# A minibinder against an SMI1/KNR4 family protein

The starting design was a 78-residue minibinder that laid a short strand and two helices against its target, an SMI1/KNR4 family protein from Variovorax.

Target sequence: MQIIVSSLEDVGFLRADVADAAAGLTRLGIATDSQMGSFYLRYDGPLSSENTGFVLLDVAGARPQESIEASTALVRRKFGWPERYVVLTSFLGGGVMVYDISTEQVYGVDFEGGDALLKNGQLEPRYPSFLEFLRFFFGDASAIV

Starting binder sequence: QIFVVKAFQPVEELTLEQLEAFAKALSLQTGNPDPLAEFKAAKAAGASLEELRELMRKIVEEVEGYQESLLKRIFGLN

The predicted pose of the binder on its target:
């Protein structure tokens, strides 16, 4: 976490005004002291990294692909997902990374069947926590295998 | 150290180093090596910072079009 935090601070992604993000987190049911809530109260998105092809979305915003809220609303309407699941990333190759509010686990979900598996509780998490997903996204050297 | 850039940020605010990291991120995002390769070729050919920013504006526009097409295909939007 400290290496990731230091890197983000060095490139100036500190969130200046938390009001929109806090409101968005509240609307999604995400606690401000959760791993995801703590991250988005401090850093703004959307973010691209040279380590991955994903765009890590910001919380609030009107357009899918630009916000977690809008992307989550879209998949809930289309696929009927339970409210515990929120979309974290842009739709790349027909898939997304998904955060579970209740466990803080992260799933990799493809829309060629993975959406049904997630909905039915049959998909295993890809990352045990939001922080581990962030290590992947930001390319923590100790986590690269 | 891995570079991170804010997605959809105006390229006018990026340093040369950040522009190259952004081109790499876009190549990974699309599965297409061309953004990074085009950026490197232009830089090697002596393109100015403003010329590289203009190149990156065009590349970003193409990626945004790809994303809109993907949303349309999966969700029927637009």

The binder's strand and its flanking loops made backbone hydrogen bonds with target P46, S48 and E50. Helix 1 rested against the target loop around E50 to G53, while helix 3 covered a largely hydrophobic patch that included target F79, F91 and F111. All structures and changes in binding described here were predicted, and none was measured. Each mutant was made from the best design so far and compared with it, and mutated positions always refer to the binder.

## The strand and the helix contacts

The first mutant changed K to L at position 6, a strand position where lysine lay against target F13 and formed a salt bridge with target D44. Predicted binding was reduced. The model could not place this mutant reliably, but leucine has no charge, so losing the salt bridge was a likely cost.

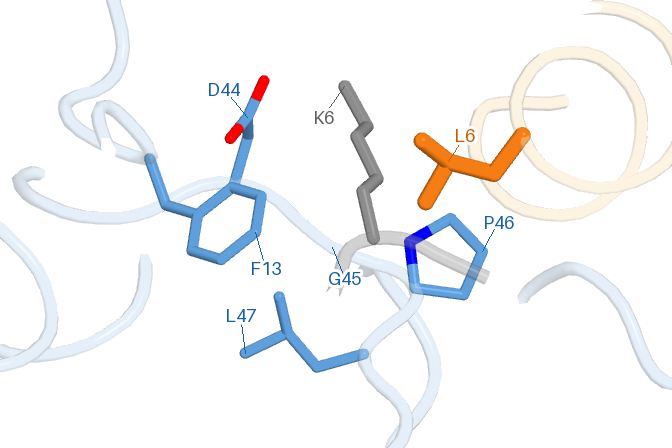
K to L at position 6, overlaid on the earlier pose near target F13 and D44, with the old side chain gray, the new one orange and target residues blue. These views use one predicted model apiece and draw its polar contacts as dashes; the description keeps to bonds found in a majority of the models.

The same lysine, with its contacts to target F13 and D44, was replaced again in K to E at position 6. This mutant ranked worse and had no dependable pose. Glutamate would put a negative charge near an aspartate, which probably turned an attraction into a repulsion. Lysine stayed.

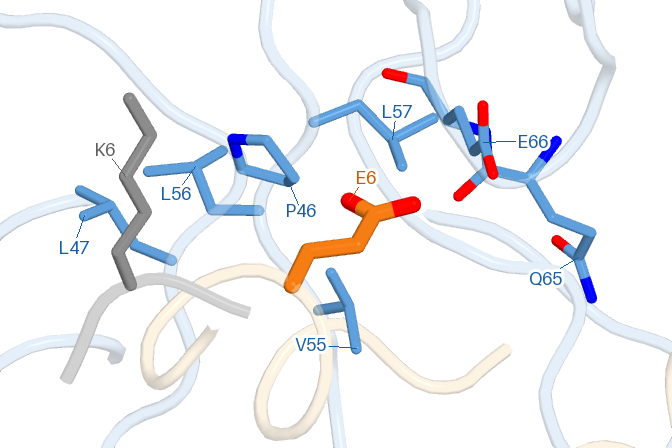
K to E at position 6, overlaid on the earlier pose, with target P46, L47, Q65 and E66.

In helix 3, I to Q at position 74 replaced a side chain that touched target G94 and F111. Computed binding went down, and the bound arrangement was uncertain. A polar amide probably suited this spot poorly, since an aromatic neighbor offers little in exchange for hydrogen bonds to water.

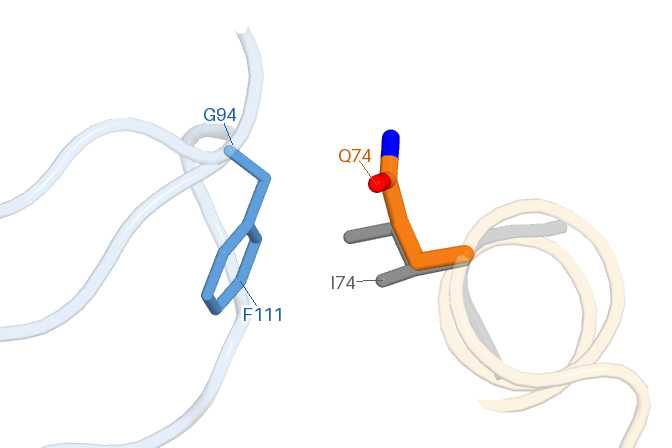
I to Q at position 74, beside target G94 and F111.

Two mutations came together in helix 1, L to F at position 28 and Q to V at position 29. The leucine had rested on target E50 and T52, and the glutamine on target G53 and L92. By the model, the pair was less likely to bind. No trustworthy structure emerged, and either the bulkier ring or valine's weak preference for helices could have been responsible.

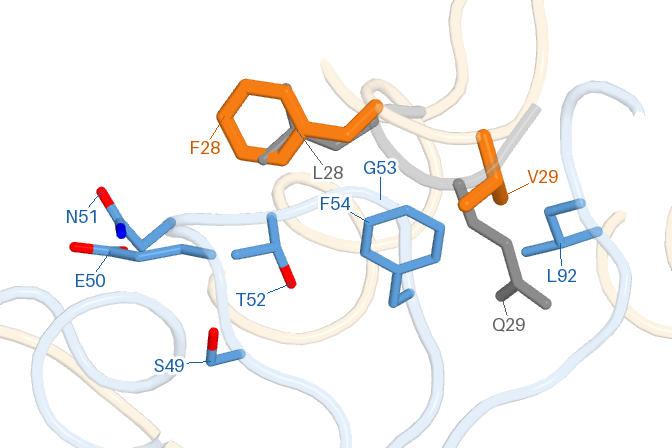
L to F at position 28 and Q to V at position 29, near target E50, T52, G53 and L92.

## The N-terminal loop and the aromatic patch

The next mutant combined I to A at position 2 with F to I at position 3. Binder I2 had only grazed target S7, E50, F138 and G139, while binder F3 lay against target E50 and hydrogen-bonded to it through the backbone. The mutant ranked better and became the best design so far.

Binder A2 now touched target N51 and F138 and made a backbone hydrogen bond with the latter. Binder I3 kept the contacts with target E50, and binder Q1 reached target D140. A smaller residue at position 2 may have let the chain lie closer, although neither mutation was tested alone.

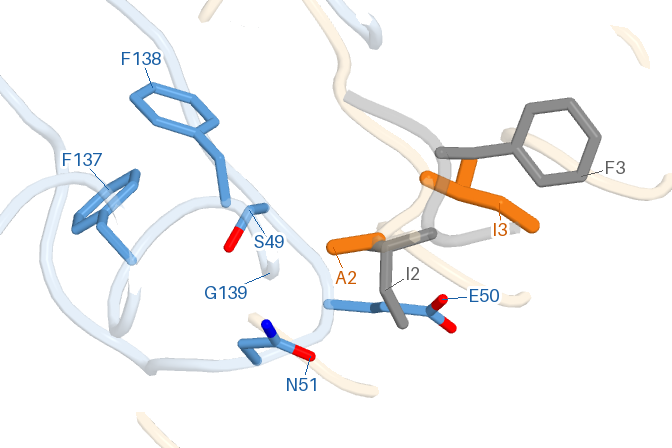
I to A at position 2 and F to I at position 3, with target E50, N51 and F138.

In this design, binder I74 touched only target F111. With I to M at position 74, predicted binding was improved, and the mutation was carried forward. Methionine reached both target F91 and F111, and elsewhere binder Q29 gained a hydrogen bond to target S48. Taken with the glutamine result, this suggested that the site favored a nonpolar side chain long and flexible enough to meet both rings.

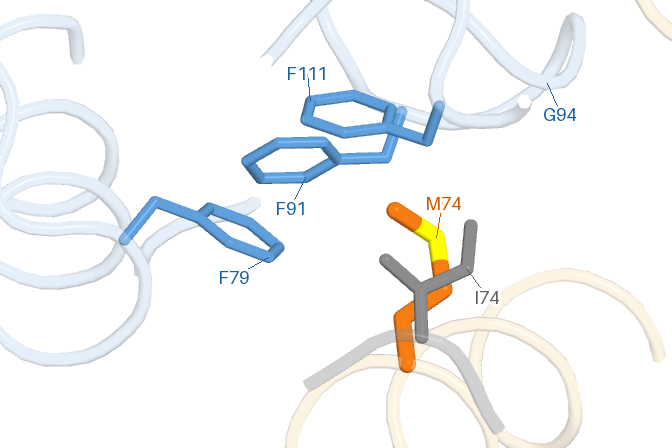
I to M at position 74, among target F79, F91, G94 and F111.

## The strand's hydrophobic contact and the helix faces

V to L at position 4 enlarged a strand residue that nestled among target L8, F13, L47, S49 and F138. Computed binding went down sharply, and the model found no convincing placement. Both side chains are hydrophobic, so shape was the likelier cause: valine is compact, and its branching next to the backbone suits a strand.

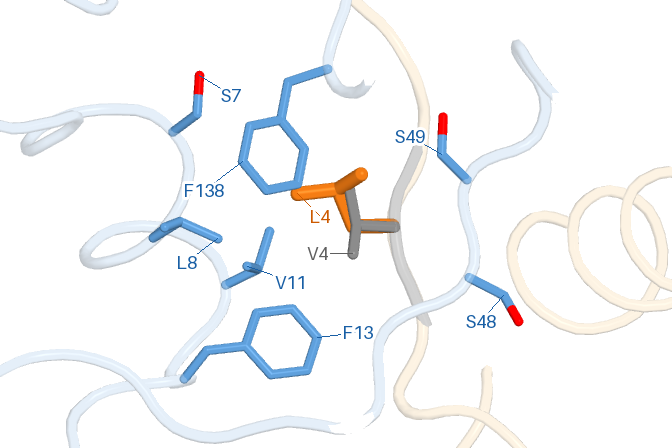
V to L at position 4, surrounded by target L8, F13, S49 and F138.

In helix 1, A to Y at position 21 put a large ring where a methyl group had touched target E50. The mutant ranked far worse. Its pose was unreliable, but a reasonable inference was that tyrosine had too little room between the helix and the target loop.

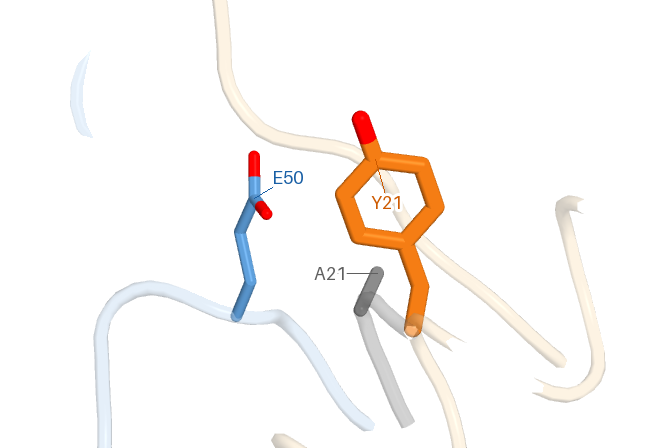
A to Y at position 21, next to target E50.

Q to M at position 29 was paired with Y to F at position 66. The glutamine had hydrogen-bonded to target S48 and touched target G53, V55 and L92, and the tyrosine had also leaned on that leucine. Predicted binding was reduced.

Methionine kept target G53 and L92 but lost the hydrogen bond and the V55 contact, while phenylalanine made no lasting contact. New contacts from binder A7 to target V55 and from binder L71 to target Q65 evidently did not compensate. Each mutation removed a polar group, and either loss may have mattered.

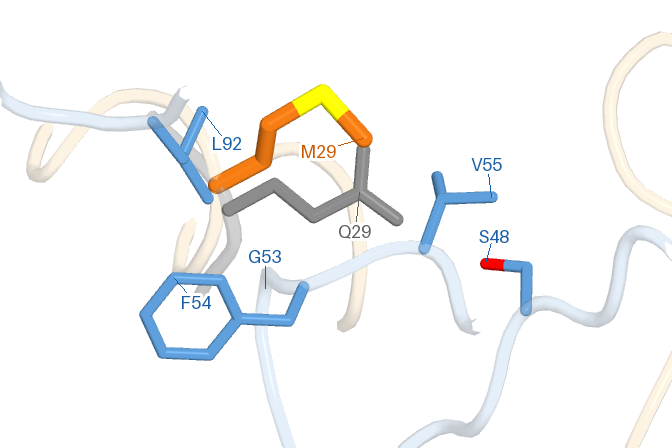
Q to M at position 29, with target S48, G53, V55 and L92.

L to E at position 70 altered a helix 3 residue that lay across target F91 and L92. The model judged this mutant less likely to bind. Glutamate held no consistent contact with the target, probably because its charge was better accommodated in water than on those nonpolar side chains.

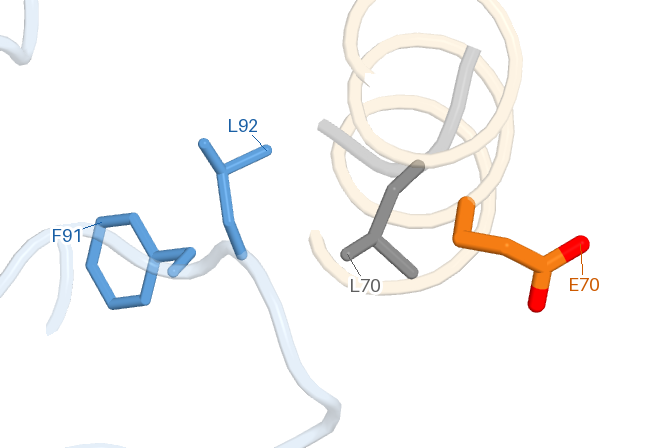
L to E at position 70, beside target F91 and L92.

Another mutant joined V to T at position 4 with A to Y at position 21. The valine had sat in the cluster around target F13 and F138, and the alanine against target E50. Predicted binding was greatly reduced, with no clear bound structure. Threonine would bring a hydroxyl into mostly nonpolar surroundings, but the tyrosine alone had already caused a large drop, so threonine's own effect remained unknown.

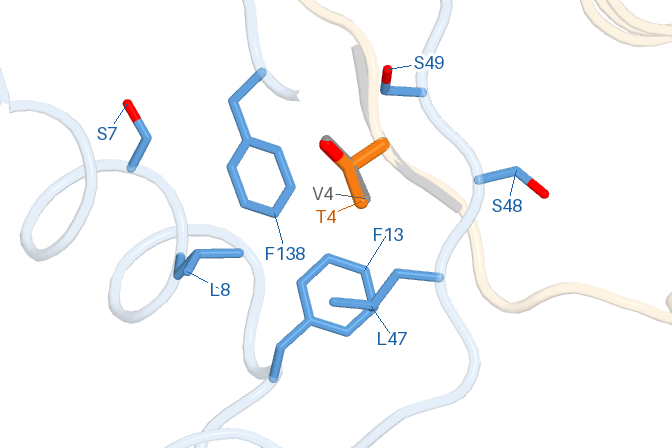
V to T at position 4, among target L8, F13, L47 and F138.

F to H at position 75 changed the ring that contacted target L74, V75, K78, F79 and F91. Computed binding went down steeply, and the model could not settle on a pose. Histidine is aromatic but smaller and more polar, and it presumably matched this hydrophobic surface poorly.

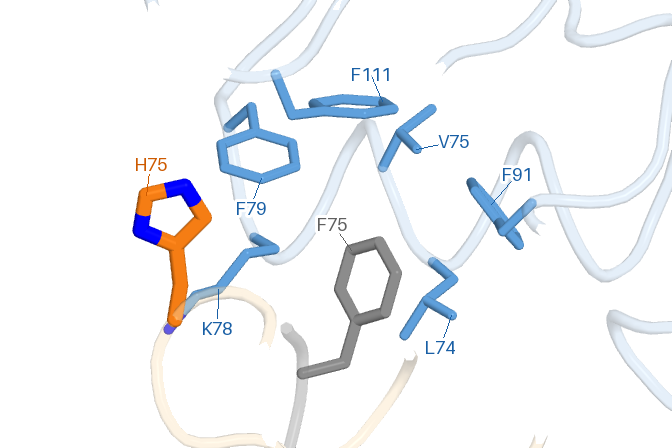
F to H at position 75, overlaid on the earlier pose, with target L74, V75, K78, F79 and F91.

## The strand, its flanking loops and the helices

In the loop after the strand, F to N at position 8 replaced a ring that touched target P46 and E66. This mutant ranked far better and became the best design so far.

Asparagine kept only the contact with target P46, and binder V4 lost its contact with target L8, so the contacts did not explain the gain. Possibly a small polar residue suited the loop's shape, or the nearby acidic side chain, better than a large hydrophobic one.

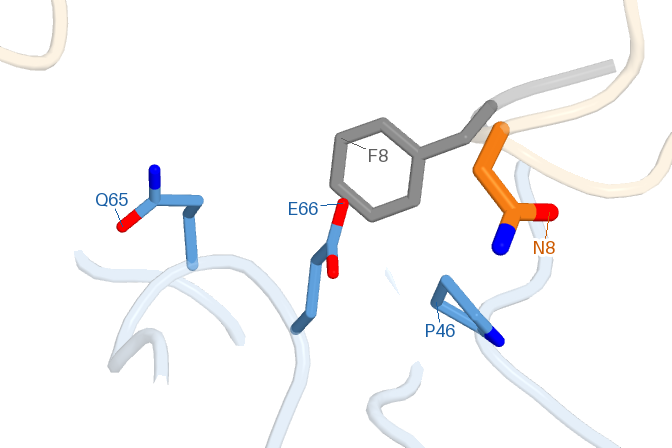
F to N at position 8, near target P46, Q65 and E66.

K to T at position 6 shortened the residue that touched target F13 and G45 and paired with target D44. By the model, the mutant was far less likely to bind.

Threonine still met target F13 and made a hydrogen bond to the backbone of target P46, but the salt bridge was gone. Binder A7 also lost its backbone hydrogen bond and packing with that proline, and binder F75 lost target F79. Leucine, glutamate and threonine had all fallen short here, which pointed to a need for lysine's positive charge and reach.

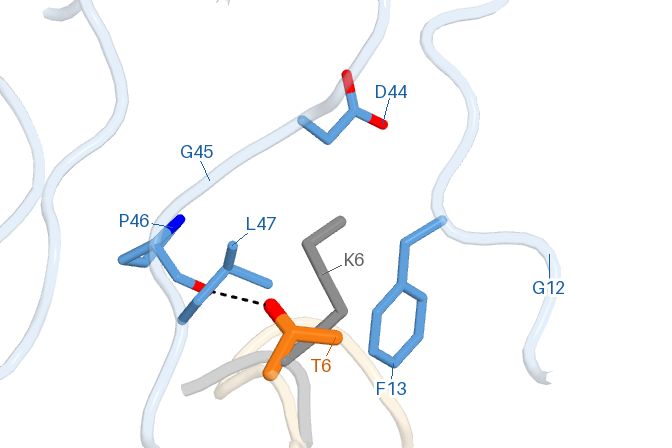
K to T at position 6, with target F13, D44, G45 and P46.

A to S at position 2 came with Q to I at position 29. The alanine had touched target N51 and F138, while the glutamine had hydrogen-bonded to target S48 and touched target G53, V55 and L92. Computed binding went down.

Serine stayed against target N51 and hydrogen-bonded to the backbone of target F138. Isoleucine met target G53, F54 and L92, and binder V4 exchanged target S49 for L8. Losing the hydrogen bond to target S48 was a plausible cause, though position 29 was never changed alone.

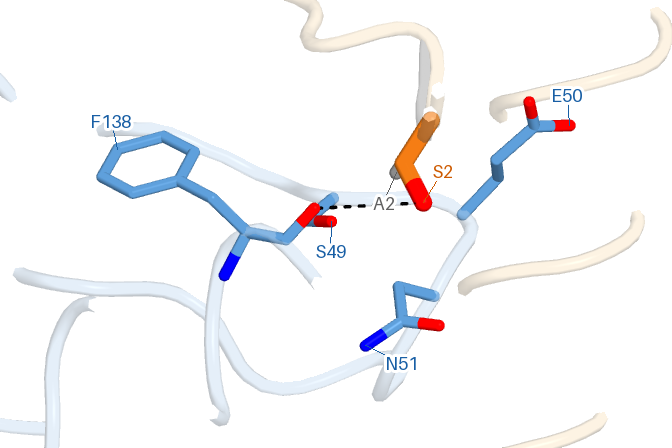
A to S at position 2, beside target N51 and F138.

A to L at position 25 was combined with F to V at position 75. The alanine had only brushed target S48, S49, E50 and T52, whereas the phenylalanine had spanned target L74, V75, K78, F79 and F91. The mutant ranked far worse.

Leucine settled against target S48, S49 and E50, but valine retained only target L74. Binder A2, V4 and A21 also lost contact with target N51, L47 and E50, respectively. Removing the ring probably hurt, as the histidine mutant had suggested, and crowding by leucine may have added to the loss.

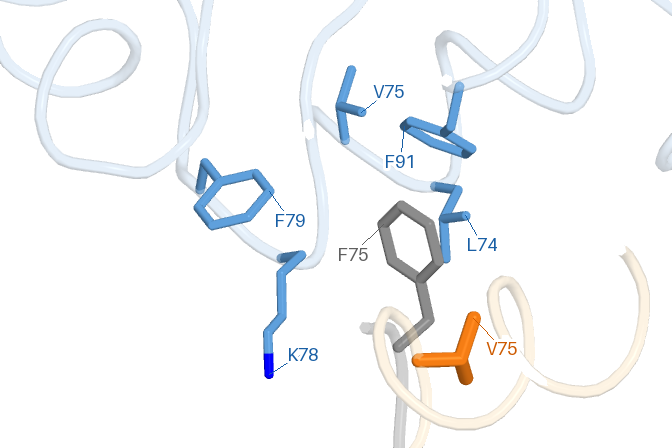
F to V at position 75, facing target L74, V75, K78, F79 and F91.

## The whole interface

The best design overall ranked far better than the start. It carried I to A at position 2, F to I at position 3, F to N at position 8 and I to M at position 74.

Final binder sequence: QAIVVKANQPVEELTLEQLEAFAKALSLQTGNPDPLAEFKAAKAAGASLEELRELMRKIVEEVEGYQESLLKRMFGLN

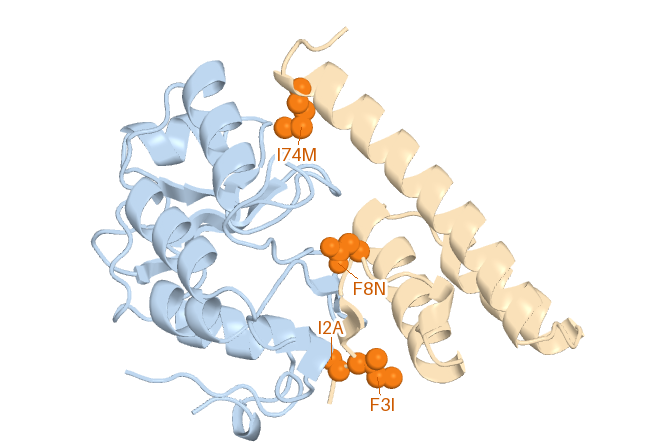
The final complex, with the target pale blue, the binder pale orange and the side chains that differ from the start as orange spheres.

The predictions favored a binder whose backbone paired with target P46, S48 and E50, with a compact valine at position 4 against target F13 and F138 and a lysine at position 6 reaching target D44. In the flanking loops, they preferred asparagine to phenylalanine at position 8, and alanine with isoleucine, as a pair, at positions 2 and 3.

On helix 1, they favored a small residue at position 21 and, less certainly, a glutamine at position 29 able to hydrogen-bond to target S48. On helix 3, they favored nonpolar side chains around target F91: leucine at position 70, flexible methionine at position 74 and a phenylalanine ring at position 75. By the model, the changes to avoid were extra bulk at positions 4 and 21, loss of the positive charge at position 6, and polar or charged side chains at positions 70, 74 and 75.